# Side-chain swaps in a minibinder against a tapeworm peptidylprolyl isomerase

The binder covered a patch of β-sheet and its flanking loops on a peptidylprolyl isomerase from Cyclophyllidea, an order of tapeworms. The patch offered an exposed strand edge rich in isoleucine, with hydrophobic and charged side chains beside it. All structures and outcomes here came from a computational model, so they are plausible but untested predictions.

The target, possibly one domain of a longer protein: MYRTVFNIVRLLLYVISVSGLNQSRKLTDLSIGIIRSASESECHLFVEKRDEVSVTFSGRLLKDNRTFASNVGEPPFSFKVGTDAIIPGWNKGILGMCLQEKRRIFVPSSMGYGAGGRPPDVPENADLVFDIELSHIIKSVNDEF

The 72-residue starting binder: MLTREDIEEFFEEAPPPEPLSEERIRRLAASPEDYPPVFPSSDLEEVLRRLEETGKWVVFELRGRRFAIRRA

In silico complex, binder last:
């Protein structure tokens, strides 16, 4: 009885949290998908805090799949990992990426643009989906942070 | 949490250029002796259930291609 009740309760809570009826497809946590492996898991460089990285990315709203940002077909976007230069979901979601790896990350609004969004393209409380491909890493010479 | 529809929608669009290799899947294992199970598309509810734990990779298959996902 207890195992069945616990399983049913967990399933119902999971369905409620991800259904469109009550909680409306809200993410509570960052989810990180690998959709393209790097060159054979023999990657010798992978992303760590304080590295400078360059990426090709696209960002979509989870709710309606609308693209709100992309540099596909443009020069890569470069930034230092672990800084305020990017949203928290990126800082956490790209750690451990190998060179040439492509990830799809699902970012809750709390790790994205928050309650305020980023008008006009990102509404309030928007959960986000990013595809991120790592094209370049410059390793930090200072590993203290 | 992600839904089954999110997994299907966002992982079944145009196939990725290259799927996860067997070697990459093996390196995602929590232990060197363990090989993570690969869940078929008919069992995405089990993938979602396993995603209730943070930090662990779950490997699944859609349209004959393998993907890995974890909750951070």
């Amino acid at each position: 009885m207890y195992r069945t009740v616990f399983n049913i309760v967990r399933l119902l809570l999971y369905v409620i949290s991800v259904s469109g009826l009550n909680q409306s497809r809200k993410l509570t946590d960052l989810s990180i998908g690998i959709i393209r492996s790097a060159s054979e898991s023999e990657c010798h460089l992978f992303v760590e805090k304080r590295d400078e990285v360059s990426v090709t990315f696209s960002g979509r709203l989870l709710k309606d799949n609308r693209t709100f940002a992309s540099n596909v077909g443009e020069p890569p976007f470069s930034f230092k990992v672990g800084t305020d230069a990017i949203i928290p979901g990126w800082n956490k979601g790209i750690l451990g990426m190998c060179l040439q790896e492509k990830r799809r990350i699902f970012v809750p609004s709390s790790m994205g643009y928050g309650a305020g969004g980023r008008p006009p393209d990102v509404p309030e409380n928007a959960d986000l989906v990013f595809d991120i491909e790592l094209s370049h890493i410059i390793k930090s010479v200072n590993d203290e942070f | 949490m992600l839904t089954r529809e999110d997994i299907e929608e966002f992982f079944e669009e145009a196939p990725p250029p290259e799927p996860l290799s067997e070697e990459r899947i093996r390196r995602l294992a929590a232990s060197p002796e363990d090989y993570p199970p690969v869940f078929p598309s008919s069992d995405l509810e089990e993938v979602l259930r396993r995603l209730e734990e943070t930090g662990k990779w779950v490997v699944f298959e859609l349209r004959g291609r393998r993907f890995a996902i974890r909750r951070a």

At the start, the binder's second strand ran along the target's strand edge, with Ala68, Arg70 and the terminal Ala72 making backbone hydrogen bonds to target Ile34, Ile32 and Leu30, respectively. Phe10 and Phe11, on the binder's first helix, packed around target Phe106. Each variant was built on and compared with the best design so far, called the reference.

## 1. M1S

As a result of M1S, predicted affinity held about level. The binder's first residue hydrogen-bonded to target Lys26 through its backbone, which serine did just as methionine had. Ser1 added a hydrogen bond to target Thr28, and binder Ser21 gained one to target Glu40. Exposed polar contacts compete with water, which may be why they brought no clear benefit. The starting design remained the reference.

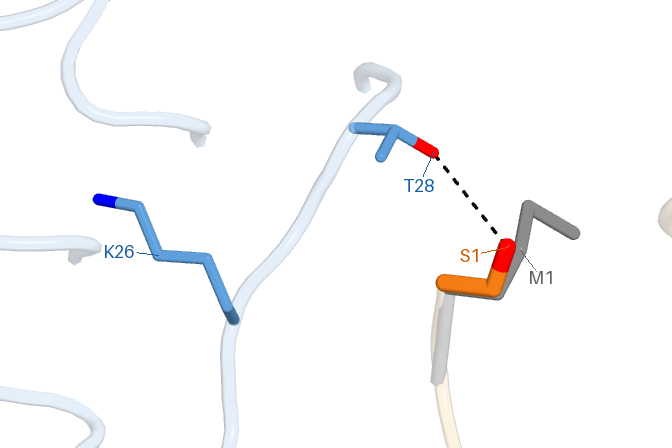
M1S near target Lys26 and Thr28, with the old binder laid onto the new pose; the old side chain is gray, the new one orange and target residues blue. Throughout, dashed lines are the polar contacts of just the one model drawn; a bond that most other predictions lack is treated as absent in the text.

## 2. A68F+A72M

Consider A68F+A72M: relative to the reference, modelled affinity was lowered. Both alanines had hydrogen-bonded to the target's backbone, and Ala72 had also nestled against target Leu30, Ile32 and Lys92. With the larger side chains, the model could not place the binder reliably. Crowding along the paired strands was a possible cause, though neither swap could be singled out. Both were dropped.

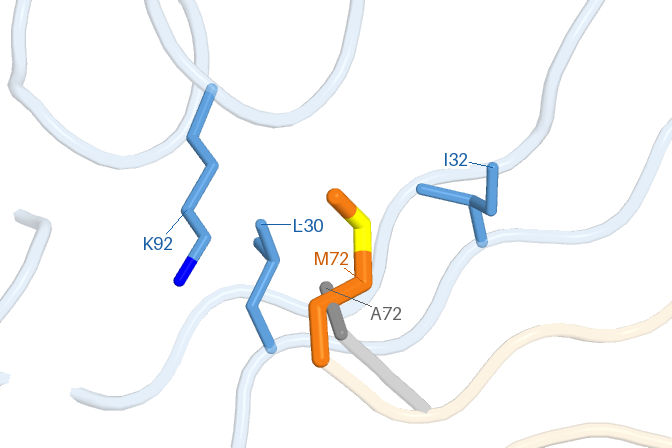
A72M with target Leu30, Ile32 and Lys92.

## 3. R70F

Checked in silico, R70F looked like a downgrade. Binder Arg70 had paired its backbone with target Ile32 and rested against that residue, whereas the phenylalanine variant had no dependable bound structure. An aromatic ring might seem a natural partner for isoleucine, but it lacks arginine's flexibility and water-friendly tip, either of which could have mattered. Arg70 stayed.

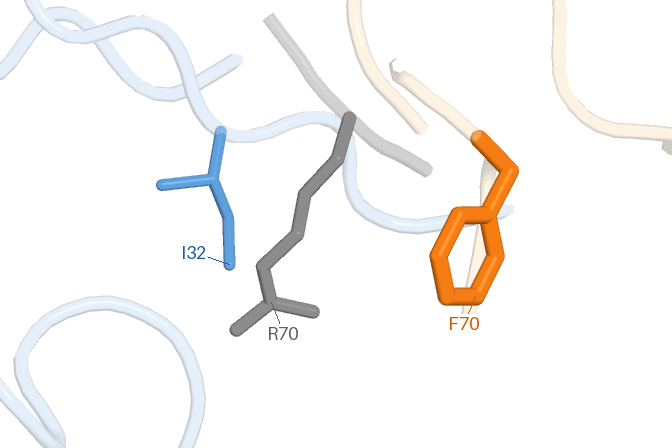
R70F beside target Ile32, with the variant laid onto the earlier design's pose.

## 4. E18Q

E18Q made predicted binding essentially no different. Glu18, in a binder loop, had only grazed target Ile35, Arg36 and Ser37, while glutamine settled against target Ser39. The swap removed the charge and kept the size, suggesting that the charge contributed little in this design. The reference was unchanged.

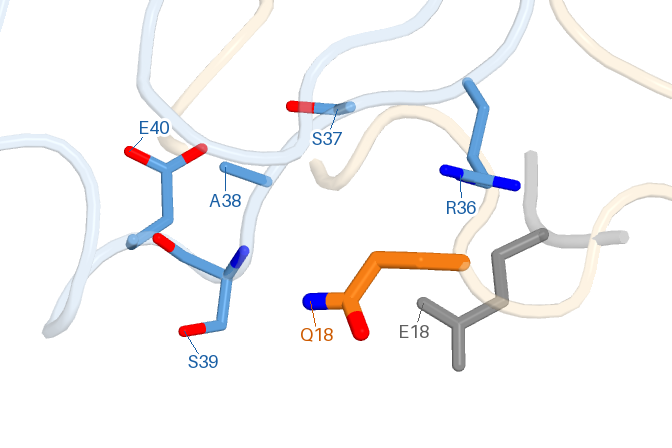
E18Q alongside the target stretch from Arg36 to Glu40.

## 5. R71K

R71K was expected to improve binding. Arg71, near the end of the binder's second strand, had both packed against target Asp29 and formed a salt bridge with it. Lysine kept the packing and the positive charge but lost the bridge, so the contacts did not explain the gain. The bridge was evidently dispensable in the model, and this variant became the reference.

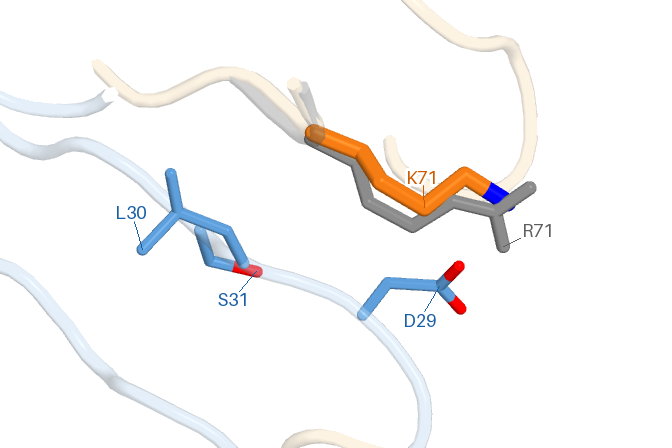
R71K with target Asp29, Leu30 and Ser31.

## 6. A72V

Under A72V, the binder's computed affinity moved downward. Valine kept alanine's backbone hydrogen bond to target Leu30 and its packing against target Leu30, Ile32 and Lys92. With the same partners before and after, the cause was not obvious. Perhaps the site fitted a methyl group more comfortably than a branched side chain. Ala72 was retained.

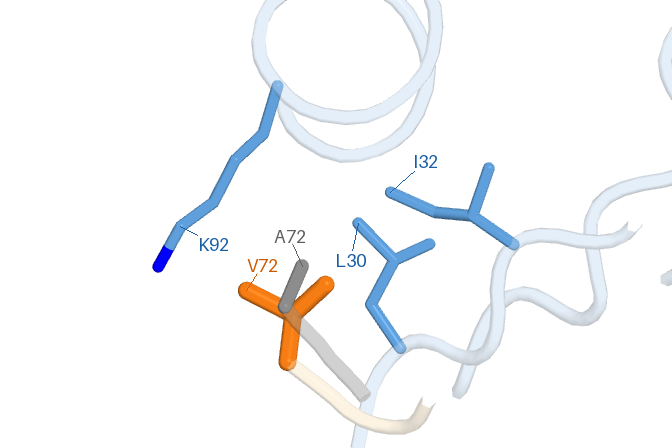
A72V among target Leu30, Ile32 and Lys92.

## 7. E9R+L20I

As a result of E9R+L20I, predicted affinity decreased. On the binder's first helix, Glu9 had just brushed target Asn65, and arginine reached the backbone of target Leu62 with a hydrogen bond. In the loop, Leu20 had lightly touched target Ile34 and Ser37, while isoleucine packed against Ile34.

Binder Pro17 also gained contact with target Ile35, but binder Glu13 lost a salt bridge to target Arg104. That loss, or the extra positive charge near an arginine-rich surface, may have outweighed the new contacts. The two swaps could not be separated here, and neither was kept.

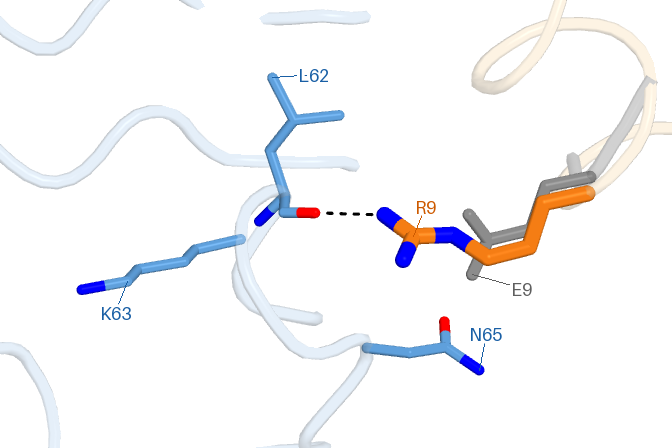
E9R near target Leu62, Lys63 and Asn65.

## 8. A72I

With A72I, modelled affinity was lower than that of the reference. Isoleucine preserved the backbone bond to target Leu30 and the packing on target Leu30 and Ile32, but lost alanine's contact with target Lys92. Valine had kept that contact and also fared worse, so added bulk or branching seemed the likelier shared cause. Alanine stayed.

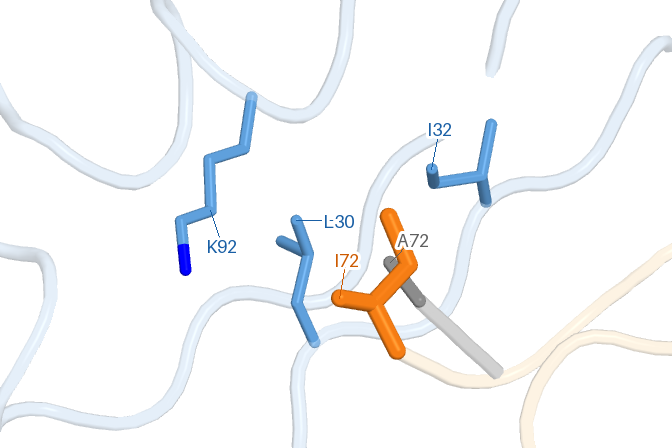
A72I with target Leu30, Ile32 and Lys92.

## 9. P17G

In silico, P17G looked like an upgrade. Pro17, in the loop after the binder's first helix, had leaned on target Arg36, which glycine hardly reached. Binder Ala14 came to pack against target Ile35, while binder Phe10 lost contact with target Asn65 and the bridge from binder Glu13 to target Arg104 disappeared.

Proline restricts the backbone and glycine frees it, so the loop may have relaxed into a better fit. This variant, carrying R71K and P17G, became the reference.

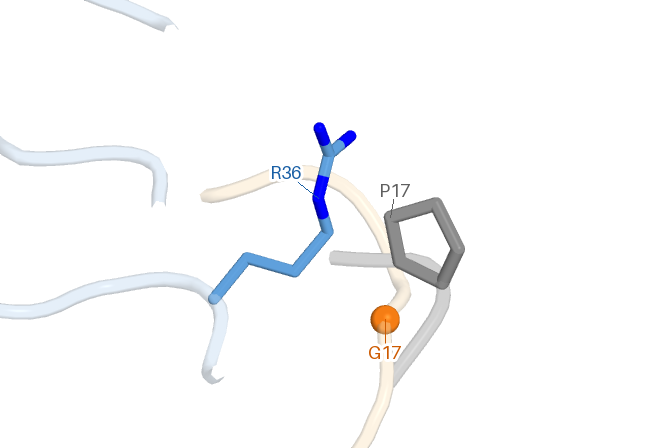
P17G next to target Arg36.

## 10. L62Y

L62Y left computed binding about the same. Neither leucine nor tyrosine at this position, on the binder's first strand, made lasting contact with the target.

Contacts did shift elsewhere. Binder Phe10 traded target Arg60 and the target's own Leu62 for Gly33 and Ile35, binder Leu2 lost target Leu27, and binder Glu13 regained its bridge to target Arg104. These changes may have cancelled out, and the swap was not carried forward.

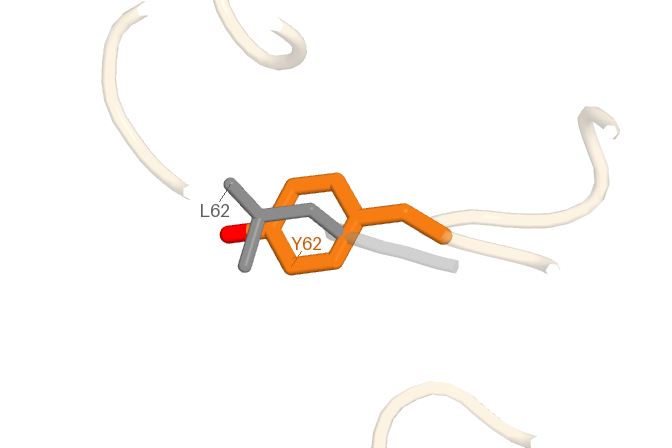
L62Y, with no target residue close enough to be drawn.

## 11. D6E+A68F

D6E+A68F was expected to weaken binding greatly. Asp6, on the binder's first helix, had formed a salt bridge with target Arg25, and Ala68 had both hydrogen-bonded to and packed against target Ile34. The variant could not be positioned with confidence.

Glutamate kept the charge but lengthened its reach, while phenylalanine added a ring where a methyl group had sat. A68F had now appeared in two unfavorable pairs, which cast suspicion on it without clearing D6E. The reference stood.

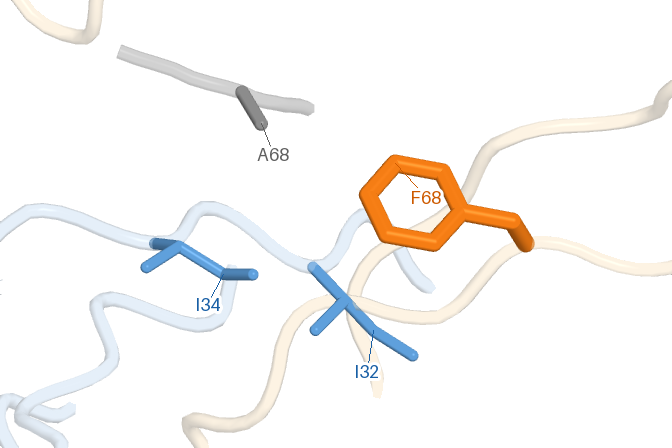
A68F near target Ile32 and Ile34, with the variant laid onto the earlier design's pose.

## 12. L20I

Under L20I, predicted affinity moved sharply downward. Binder Leu20 had made only glancing contact with target Ile34 and Ser37, yet the isoleucine variant had no reliable binding mode. Such light contacts did not account for so large a loss. Isoleucine branches closer to the backbone and may have disturbed the loop's shape. The swap could also have contributed to the decline in variant 7, though that was built on an earlier reference. Leu20 stayed.

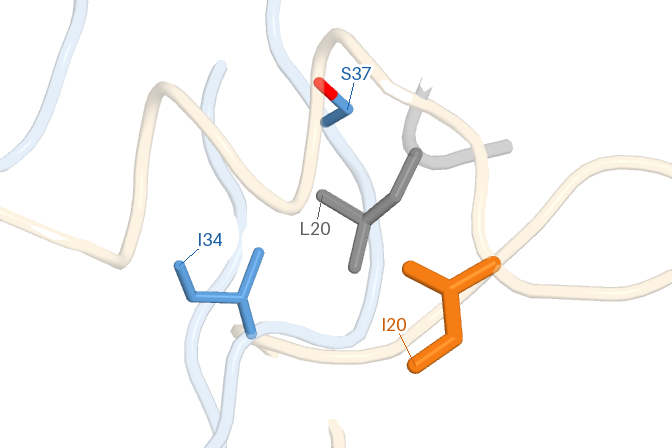
L20I near target Ile34 and Ser37, with the variant laid onto the earlier design's pose.

## 13. R70L

As a result of R70L, modelled affinity decreased steeply. In this reference, binder Arg70's steady contact was its backbone hydrogen bond to target Ile32. Leucine could in principle make the same bond, but the model found no convincing complex. With phenylalanine also disfavored, the position seemed to need arginine's length or polarity, possibly to support the binder's own strand. The swap was discarded.

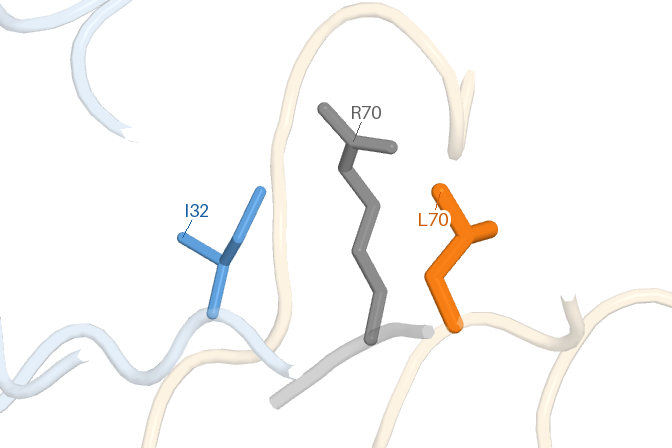
R70L beside target Ile32, with the variant laid onto the earlier design's pose.

## 14. E18A

Next came E18A, for which predicted affinity was far below that of the reference. By this stage, binder Glu18 made a backbone hydrogen bond to target Ser37 and packed against target Ser39. With alanine, the binder's placement became uncertain. Since uncharged glutamine had been tolerated earlier, the loss of side-chain length was a more plausible cause than the loss of charge. E18A was not kept.

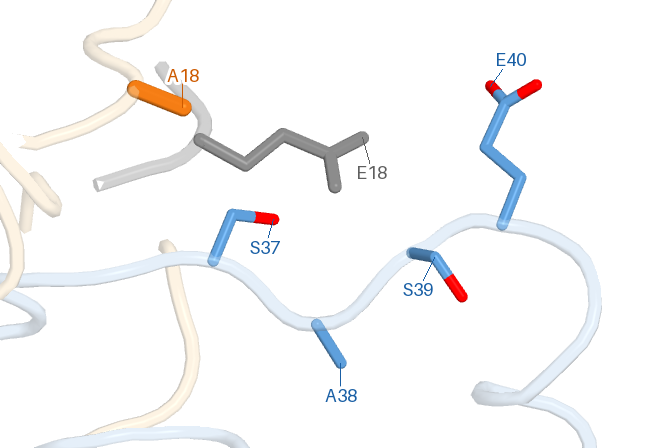
E18A by target Ser37 to Glu40, with the variant laid onto the earlier design's pose.

## 15. L20Y

Checked computationally, L20Y looked like a major downgrade. Binder Leu20 had only skimmed target Ile34 and Ser37, and a tyrosine there left no trustworthy bound structure. A same-sized isomer had already fared badly, so size alone could not explain both results. Leucine's particular shape may have helped hold the loop in place, and it was retained.

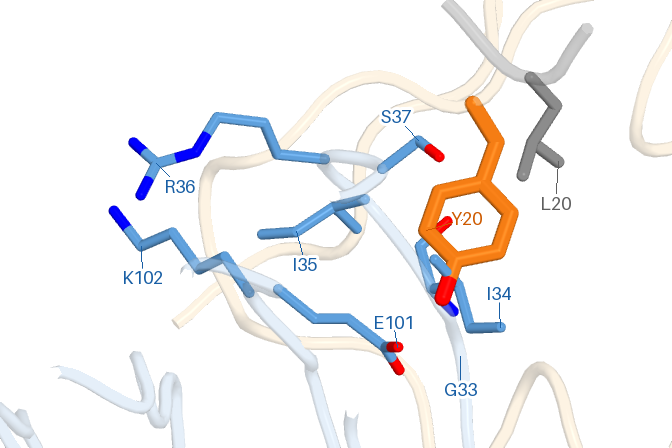
L20Y near target Gly33 to Ser37, Glu101 and Lys102, with the variant laid onto the earlier design's pose.

## 16. K71F

K71F made predicted binding weaker. Binder Lys71 had packed against target Asp29, and phenylalanine kept that contact while adding target Ser31. The extra contact, however, put a nonpolar ring against polar residues and removed a positive charge beside an acid. That mismatch probably cost more than the packing returned. Lys71 stayed.

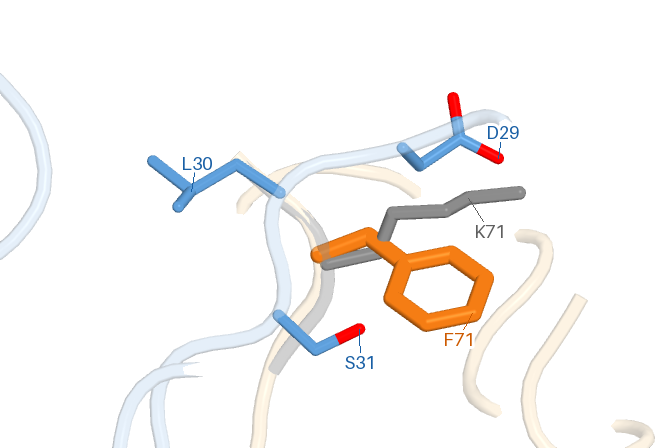
K71F with target Asp29, Leu30 and Ser31.

## 17. S21G+A68L

S21G+A68L was expected to weaken binding severely. Ser21, in the binder's loop, had scarcely touched target Glu40, while Ala68 had sat against target Ile34 and paired with its backbone. The model could not settle on a complex for the variant.

Every variant that enlarged position 68 had now lost its defined pose, consistent with a tight space there. Each also carried a second swap, though, and here glycine might have loosened the loop. The reference was kept.

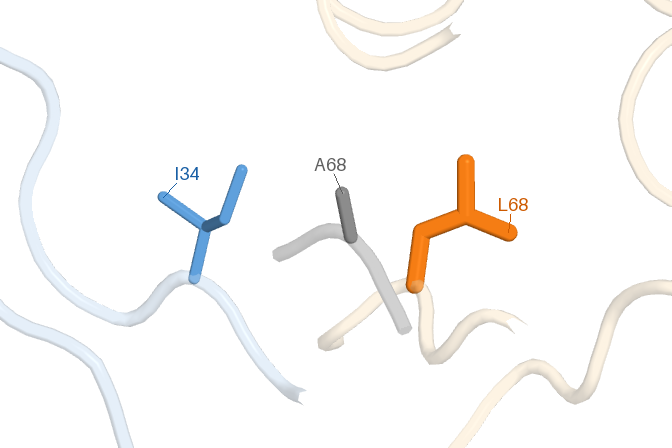
A68L beside target Ile34, with the variant laid onto the earlier design's pose.

## 18. E23V+L28E

Under E23V+L28E, computed affinity moved far downward. Both positions lay on the binder's second helix, where Glu23 had packed against the like-charged target Glu40 and Leu28 had lightly touched target Ile34. No credible bound arrangement emerged.

Removing the repulsion might have been helpful, but valine is a poor helix former, and the new glutamate put a charge near a hydrophobic residue. Either could have been responsible, and both swaps were dropped.

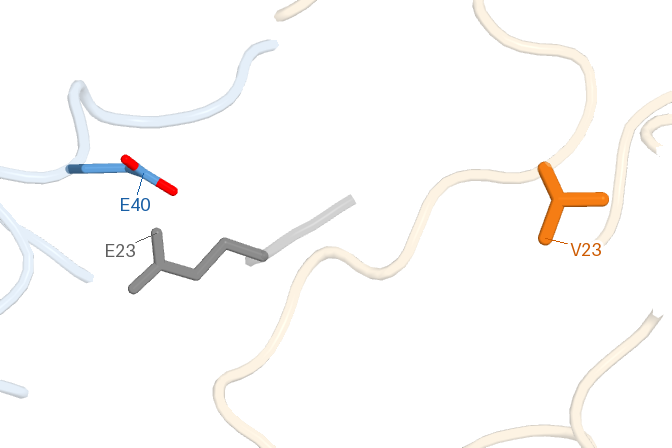
E23V near target Glu40, with the variant laid onto the earlier design's pose.

## 19. E18L+R27N

As a result of E18L+R27N, predicted affinity increased greatly. Binder Leu18 kept glutamate's backbone bond to target Ser37 and its packing on target Ser39, and added packing on Ser37. On the second helix, Arg27 had rested on target Cys43 and hydrogen-bonded to its backbone, whereas the shorter asparagine bonded to the backbone of target Ser41.

Binder Leu20 also packed more firmly on target Ser37, and binder Glu13 recovered its bridge to target Arg104. The loop and helix may have seated more closely, although the gain could not be assigned to either swap alone. This variant became the reference.

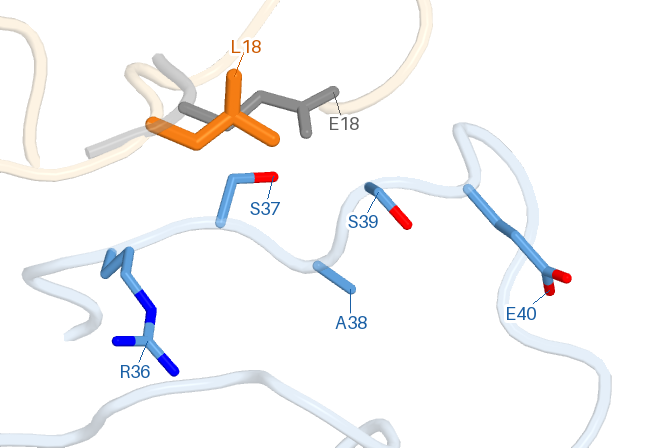
E18L alongside the target stretch from Arg36 to Glu40.

## The resulting design

The best design overall was variant 19, carrying P17G+E18L+R27N+R71K. Its interface was modelled with confidence, and it was predicted to bind far better than the starting design.

Its sequence: MLTREDIEEFFEEAPPGLPLSEERIRNLAASPEDYPPVFPSSDLEEVLRRLEETGKWVVFELRGRRFAIRKA

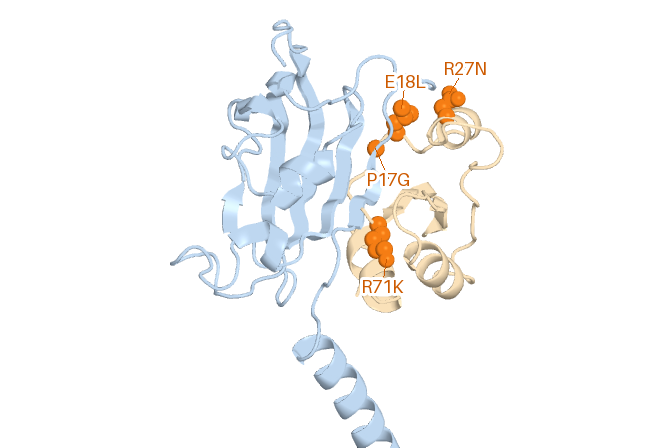
The whole final complex, with the target pale blue, the binder pale orange and side chains that differ from the start shown as orange spheres.

## What this target wants from a binder

The predictions favored a binder strand paired with the backbone of target Leu30, Ile32 and Ile34. Along that strand, they preferred alanine at 72, arginine at 70 and lysine at 71, beside target Asp29. Alanine also looked safest at 68, although its replacements were only tested in pairs.

Hydrophobic packing supported that pairing. Binder Leu2, Phe10 and Phe11 gathered around target Phe106, Trp57 covered target Ile32 and Ile34, and Phe11, Ala14 and Phe67 met target Ile35. Binder Asp6 formed a salt bridge with target Arg25, Glu13 with target Arg60 and Arg104, and Arg24 with target Glu101. These positions were not varied individually, so their importance was inferred from contacts.

Facing target Arg36 to Ser41, the predictions favored glycine at binder position 17, leucine at 20 and a side chain larger than alanine at 18, with Leu18 plus Asn27 the best combination tried. They argued against trimming position 18, replacing Leu20 with isoleucine or tyrosine, and adding hydrophobic bulk at 68 or 72 or hydrophobic side chains at 70 or 71, even where a swap offered an extra contact.